# Mutating a minibinder against an antibiotic biosynthesis monooxygenase family protein

The target is an antibiotic biosynthesis monooxygenase family protein from Bacteroidota, possibly a single domain of it.

Target sequence: MKAFSLLIFILMVQHVAAYSQDRVAQKPEKVSNFDSTFKSPHPAEKHLIRISEIEIFPEFLDEYISILKEESNASVNNEPGVISIFPMVQKENPTQIRILEFYQDQEAYQSHIASEHFQYYKKSTLHMVKELKLVDMNVLDPSAMSLIFQKLK

Starting binder sequence: NEIIDAFLSFLSKKTKKKLLAVLEAGENEKDKEKVFQRFLRVVAKALMDDDDGDEDDVKLLIISLDFVEDQFYANPGKTLKELKEALKKAV

Structure prediction before any mutation:
């Protein structure tokens, strides 16, 4: 009802403003090559890319992985703005999950967390998570991104 | 912080009191992530205990929780401080 629409609008405006101000308003003059890399006109500047670092309590691991596979599949198949939700596990530490998340932009991310499949995932698994860390990432080489994904059949 | 205010608005008064207690108990804890994980476990238990009445409120709680998580990992100390201040007003 009313709280949902207002909340989404407020969260979008505030979240974008907080992060955009820090990154756009402050520019060190001395890092010209670094600035050129991040200021490339390449569309990747709008992309939201992060790695989720997740530790799962061992007793929930099998159930968590099953739910995560369903959520990631639904996200990639049903949301054009979800370019990747790519779950991985450490070979020697199977409770240590890493997810490469790649969204078209902030709006795609916000639409994703409002989706029914994400809501089910979050509600079902929040108690299974021992530790969560969200690490925002910048792309170092945007020109290679489409080539890499094309190589997967 | 309107994301935090919105998040807290979807929680019961009982849950908000538990969350405030977690942040007060963790005031001297140097590991901010440890405090936040305890915070998240209280939220997770509230969701599991199925004492939510409204599906729309649960959806908005989850959306706002994700934005609070985003804020925490961008600035842990500021986020915990703002959560504590907002909880003191909300309880």

Every structure and binding effect here is a computer prediction, not a measurement.

## Design 1: I3T

Ile3, in the binder's first helix, only grazes the target's His15. For the I3T variant, we'd expect binding to be stronger than the starting design's. Thr3 hydrogen-bonds to His15, so a small hydroxyl-bearing side chain probably suits this polar neighbor better. Binder Ala6 and Leu60 also gain packing against target Met12 and Phe9, respectively. This design becomes the template, the best so far and the base for further mutations.

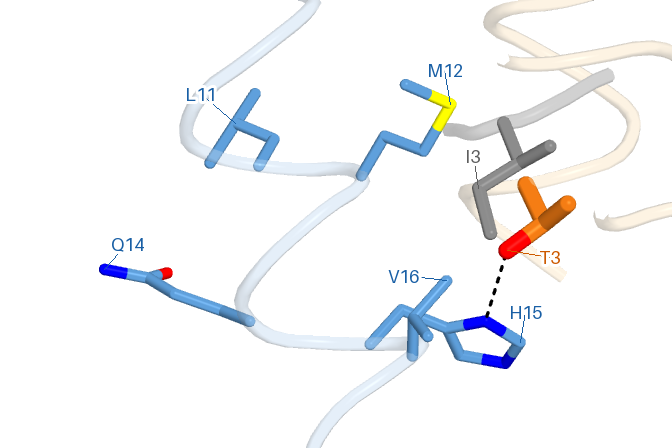
I3T near target Leu11, Met12 and His15, with the old side chain gray, the new one orange and target residues blue. Dashes in these pictures mark polar contacts in a single prediction; the text counts only contacts that most of the models share.

## Design 2: M48Q

Met48, in the binder's third helix, rests against target His127. Under M48Q, predicted affinity hardly moves. Gln48 keeps that packing, suggesting that a polar chain of similar length can do the job. Some contacts elsewhere lapse, including binder Thr3's hydrogen bond. The template keeps methionine.

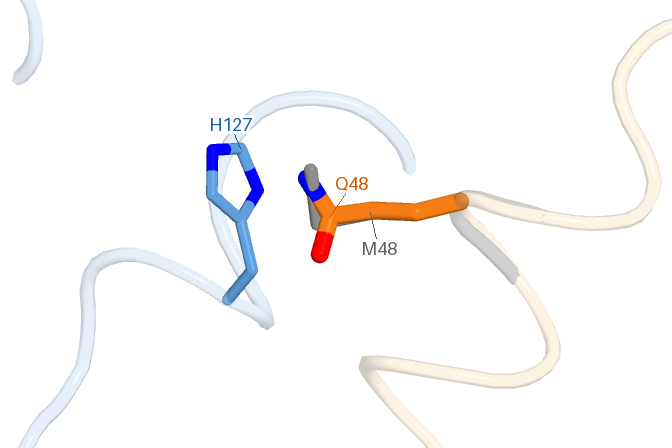
M48Q beside target His127, with the old binder laid onto the new pose.

## Design 3: E69D

Glu69, in the binder's fourth helix, forms a salt bridge with target Lys122 and lies against Leu132. Think of E69D as a large downgrade to predicted binding. No reliable bound arrangement emerges. Aspartate keeps the charge but is one carbon shorter, so reach probably matters here.

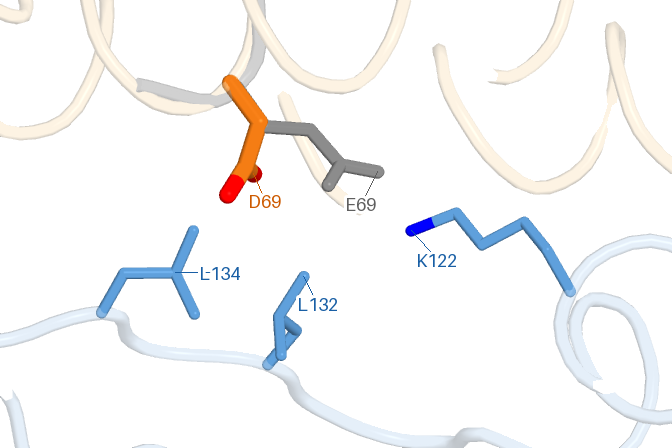
E69D near target Lys122, Leu132 and Leu134, with the variant laid onto the earlier design's pose.

## Design 4: D66S

One turn earlier, binder Asp66 also pairs with target Lys122 and touches Phe118. For the D66S variant, we'd expect binding to be far weaker than the template's. The binder can no longer be placed with confidence. Serine is uncharged, so the lost salt bridge is a likely cause.

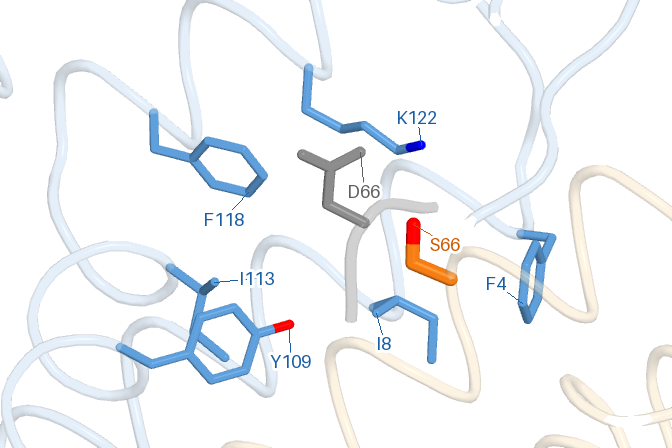
D66S among target Tyr109, Ile113, Phe118 and Lys122.

## Design 5: Y73F

Tyr73, in the binder's fourth helix, lies along the target strand from Leu132 to Leu134 and hydrogen-bonds to Leu132's backbone. Under Y73F, predicted affinity moves upward. Phe73 packs against the same stretch without the hydrogen bond. The ring seems to be what counts, and the hydroxyl may not have repaid the cost of leaving water. The template now carries I3T and Y73F.

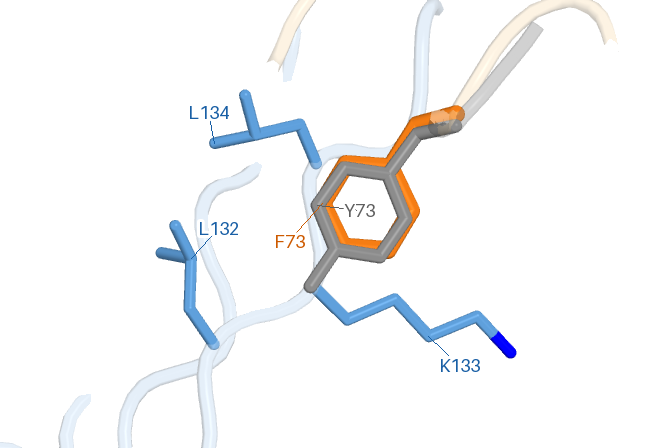
Y73F against target Leu132, Lys133 and Leu134.

## Design 6: Q37N

Gln37, in the binder's third helix, touches target Glu131 and hydrogen-bonds to Leu132's backbone. Think of Q37N as a roughly neutral mutation for predicted binding. The shorter amide keeps both interactions, which probably explains the tolerance. Elsewhere, binder Gln71 gains a hydrogen bond to target His15, while binder Glu2 leaves target Leu11. The template is unchanged.

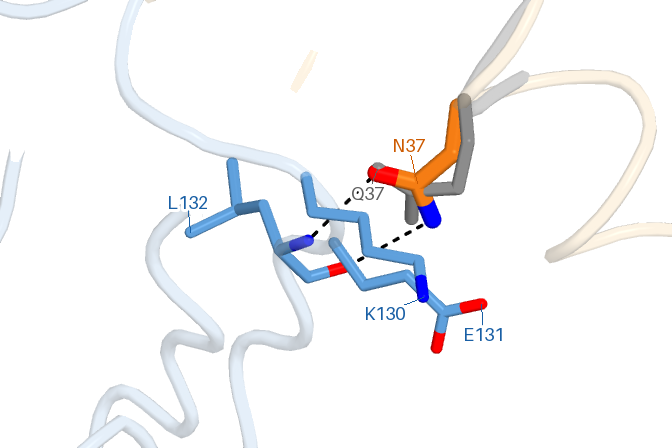
Q37N beside target Lys130, Glu131 and Leu132.

## Design 7: E69Y

Here tyrosine replaces binder Glu69, the partner of target Lys122 and Leu132. For the E69Y variant, we'd expect binding to be much weaker than the template's. The modelled complex is too uncertain to read. A bulky, neutral ring cannot form the salt bridge and may also crowd the site.

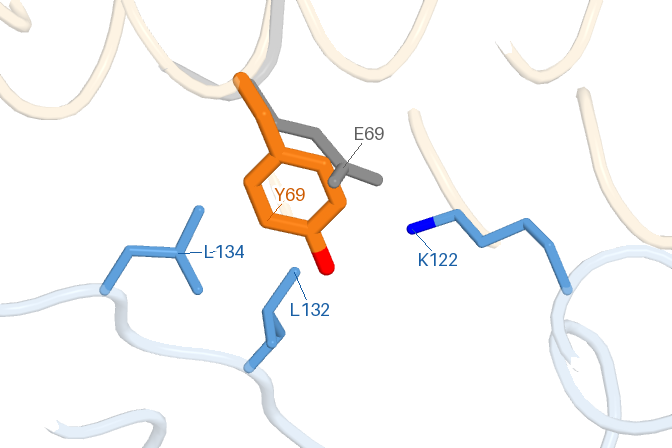
E69Y near target Lys122 and Leu132, with the variant superimposed on the earlier design's pose.

## Design 8: Q37E

Binder Gln37, which meets target Glu131 and the Leu132 backbone, now becomes glutamate. Under Q37E, predicted affinity falls steeply, and no trustworthy pose remains. The shape is nearly the same, but a carboxylate would repel Glu131 and cannot donate a hydrogen bond. Either effect could explain why asparagine is tolerated and glutamate is not.

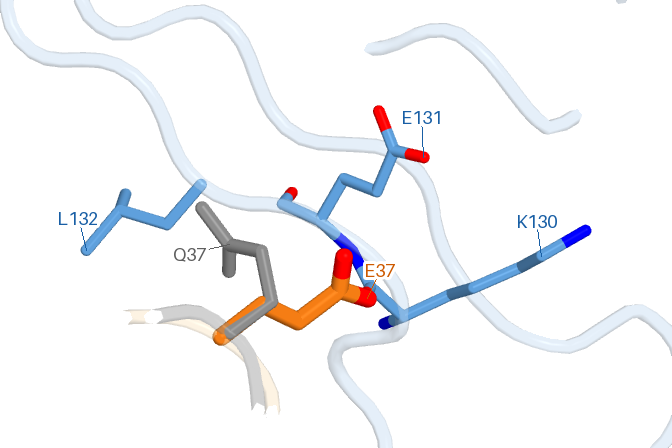
Q37E near target Glu131 and Leu132, with the variant placed on the earlier design's pose.

## Design 9: I62H

Ile62, in the binder's fourth helix, nestles against target Gln119, Lys122 and Lys123. Think of I62H as a major downgrade to predicted binding. The binder finds no convincing placement. Those target residues have polar tips but hydrocarbon stems, which plausibly suit isoleucine better than a flat, polar ring.

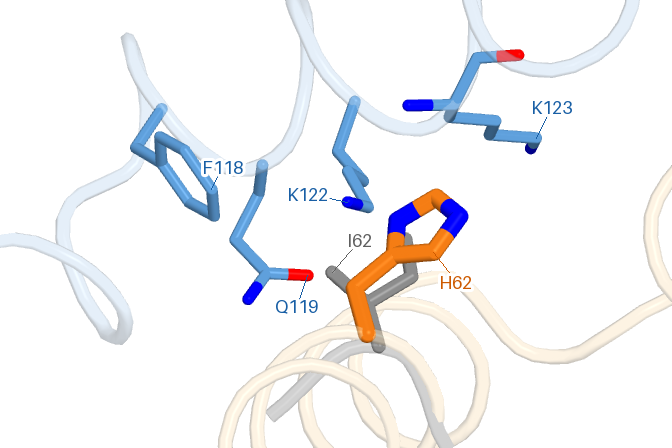
I62H near target Gln119, Lys122 and Lys123, with the variant laid onto the earlier design's pose.

## Design 10: K59R

Lys59, early in the binder's fourth helix, touches target Ala114 and Gln119 and hydrogen-bonds to Ala114's backbone. For the K59R variant, we'd expect binding to be far weaker than the template's. Its position on the target becomes uncertain. The charge is preserved, so arginine's broader tip may fit poorly where lysine's compact amine sits.

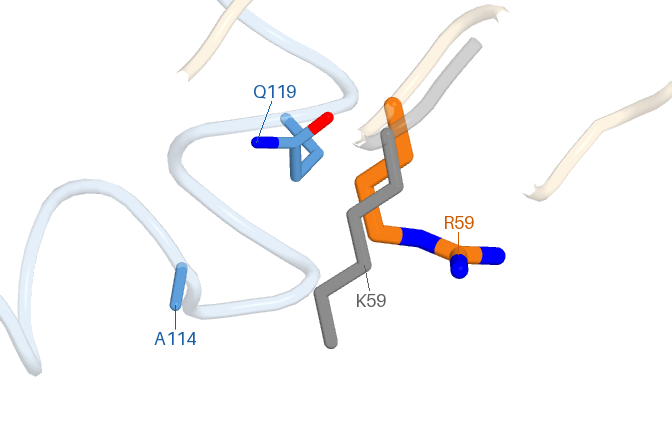
K59R near target Ala114 and Gln119, with the variant superimposed on the earlier design's pose.

## Design 11: F73W

The template's Phe73 covers target Leu132, Lys133 and Leu134. Under F73W, predicted affinity moves downward. Trp73 keeps Lys133 and Leu134 but loses Leu132. Binder Glu69 also leaves Leu132, and binder Glu33 stops packing against Lys133. The larger ring probably disturbs the fit along this strand, so phenylalanine stays.

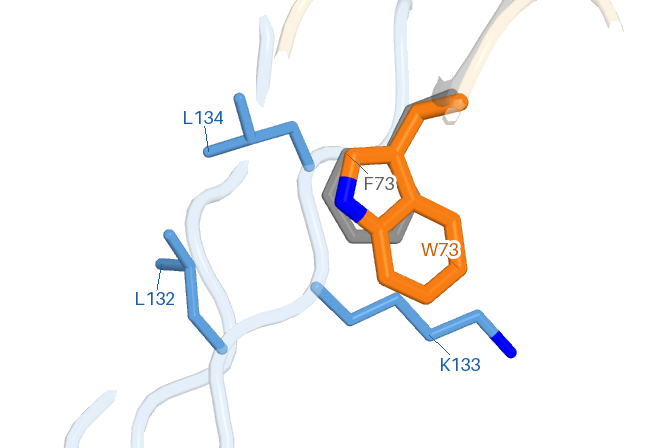
F73W against target Leu132, Lys133 and Leu134.

## Design 12: E2D

Glu2, in the binder's first helix, touches target Leu11 and His15. Think of E2D as about neutral for predicted binding. The shorter Asp2 reaches only His15, suggesting that the Leu11 contact contributes little. The template keeps glutamate.

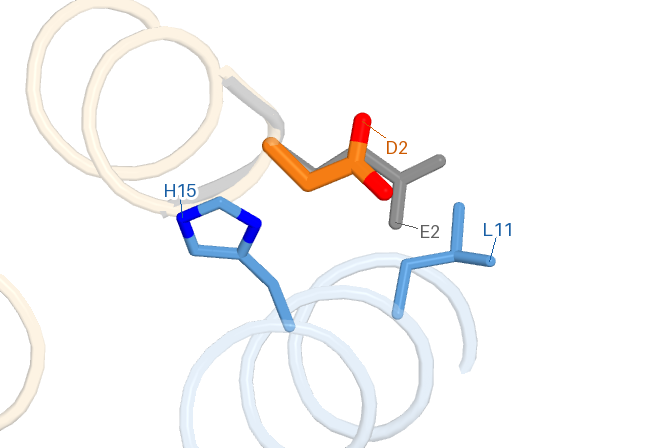
E2D beside target Leu11 and His15.

## Design 13: L47V

Leu47, in the binder's third helix, just brushes target Leu126. For the L47V variant, we'd expect binding to be weaker than the template's. Both Val47 and binder Leu65 now pack against Leu126, so the local contacts do not explain the decline. Leucine stays.

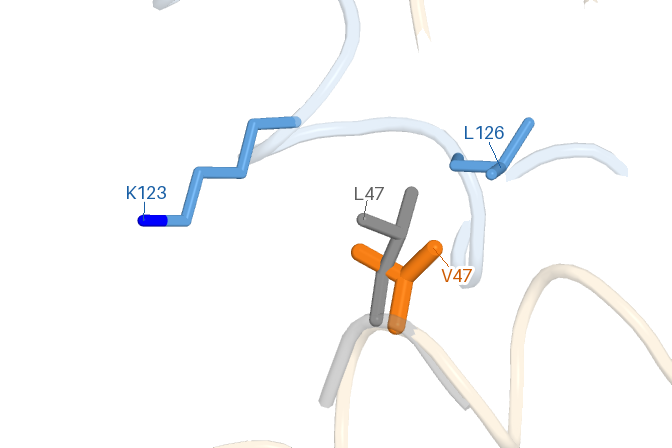
L47V near target Lys123 and Leu126.

## Design 14: E69Q

This mutation puts an amide on binder residue 69, where glutamate meets target Lys122 and Leu132. Under E69Q, predicted affinity drops sharply, leaving no dependable pose. Glutamine has the length without the charge, and aspartate has the charge without the length. Together with the tyrosine result, this suggests that the position needs both.

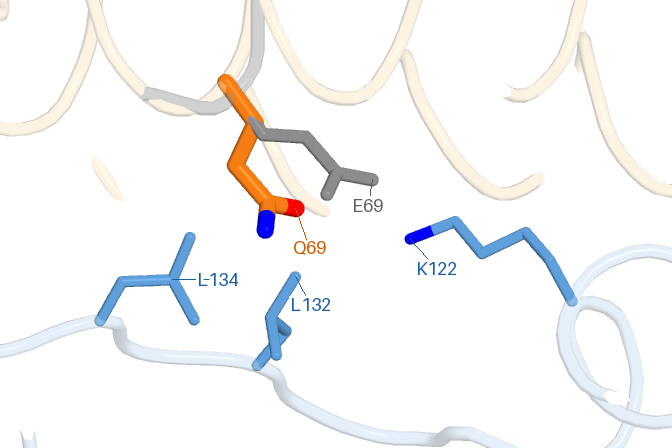
E69Q near target Lys122 and Leu132, with the variant placed on the earlier design's pose.

## Design 15: A44Y

Ala44, in the binder's third helix, sits against target Leu126 and His127. Think of A44Y as a severe downgrade to predicted binding. Tyr44 keeps Leu126 but loses His127. Binder Arg41 gains contacts with target Phe57 and the Val129 backbone, while binder Thr3 loses its hydrogen bond and Asp66 leaves target Ile113. A large ring in alanine's small space probably shifts the whole binder.

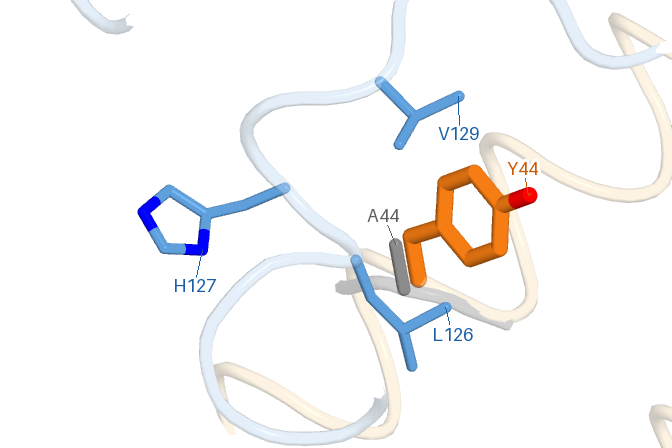
A44Y beside target Leu126, His127 and Val129.

## Design 16: L47R

Arginine now replaces binder Leu47, which has only a glancing contact with target Leu126. For the L47R variant, we'd expect weaker binding than the template's. Arg47 packs against Leu126, but binder Thr3 loses its hydrogen bond to target His15, and binder Asp66 leaves target Ile113. The local gain may come at the expense of the wider fit.

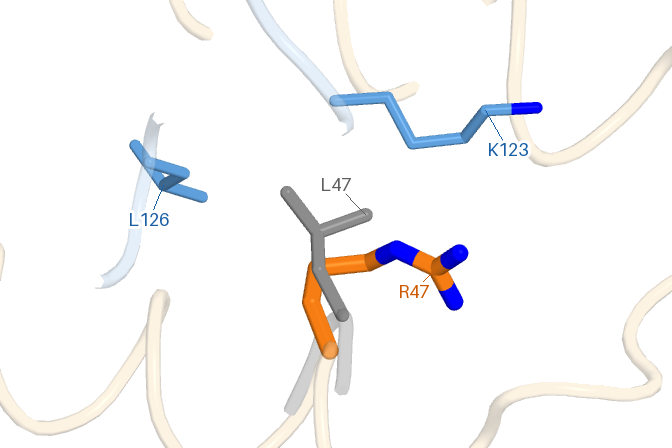
L47R near target Lys123 and Leu126.

## Design 17: D70Q

Asp70, in the binder's fourth helix, forms a salt bridge with target Arg50 and both touches and hydrogen-bonds to Tyr109. Under D70Q, predicted affinity declines. Gln70 keeps the Tyr109 interactions but loses the salt bridge, the likeliest reason for the drop. The template keeps aspartate.

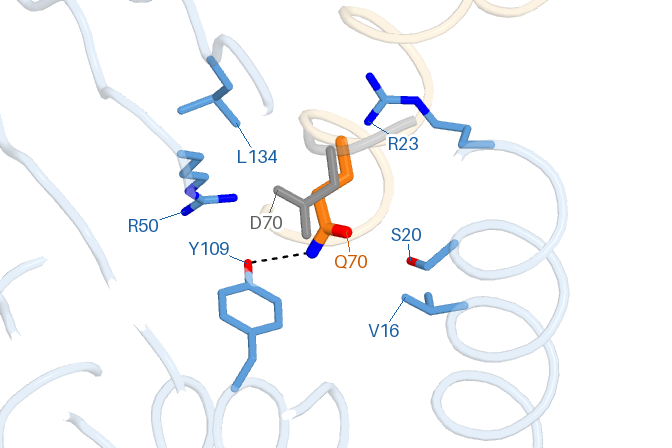
D70Q among target Arg23, Arg50, Tyr109 and Leu134.

## Design 18: L47F

Phenylalanine takes the place of binder Leu47, at the fringe of target Leu126. Think of L47F as a downgrade to predicted binding. Phe47 packs against Leu126, while binder Lys59 loses its hydrogen bond to target Ala114, among other shifts. Smaller, charged and aromatic replacements all gain the Leu126 contact yet fare worse, and the contacts offer no clear shared cause.

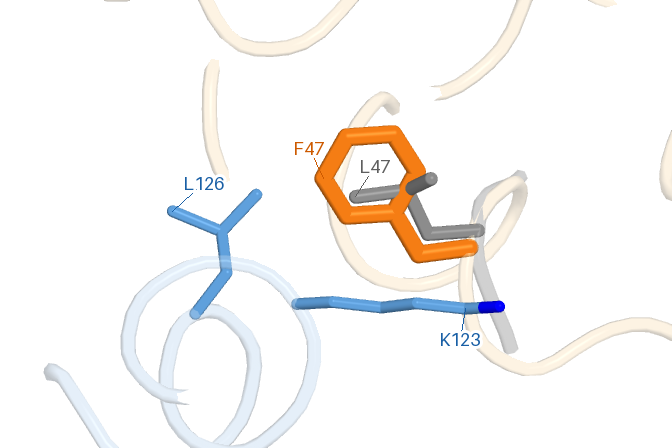
L47F near target Lys123 and Leu126.

## The final design and what the target wants

The best design is Design 5, which carries I3T and Y73F. It is predicted to bind far better than the starting design, and its modelled interface is confident.

Final binder sequence: NETIDAFLSFLSKKTKKKLLAVLEAGENEKDKEKVFQRFLRVVAKALMDDDDGDEDDVKLLIISLDFVEDQFFANPGKTLKELKEALKKAV

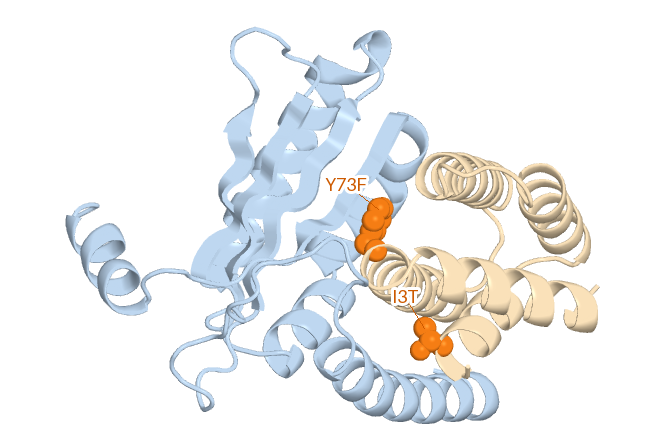
The final complex, with the target pale blue, the binder pale orange and the side chains changed by I3T and Y73F as orange spheres.

The predictions favor a binder whose fourth helix carries the core of the interface. It should present acids to the target's basic residues: Asp66 and the full-length Glu69 to Lys122, and Asp70 to Arg50. They also favor Lys59 at the target's Ala114 backbone, aliphatic Ile62 against the stems of Gln119, Lys122 and Lys123, and Phe73, rather than tyrosine or tryptophan, along the Leu132 to Leu134 strand. Binder Leu60, Ile63 and Phe67 add hydrophobic packing, though they are untested.

Outside that helix, the predictions favor a neutral amide at binder position 37, a small residue at 44, leucine at 47 and threonine at 3, facing target His15. Positions 2 and 48 tolerate the modest swaps tried.

They disfavor removing or shortening the fourth helix's acids, placing a negative charge beside target Glu131, and adding bulk at binder positions 44, 59 or 73. An extra contact alone, as at target Leu126, does not ensure better predicted binding.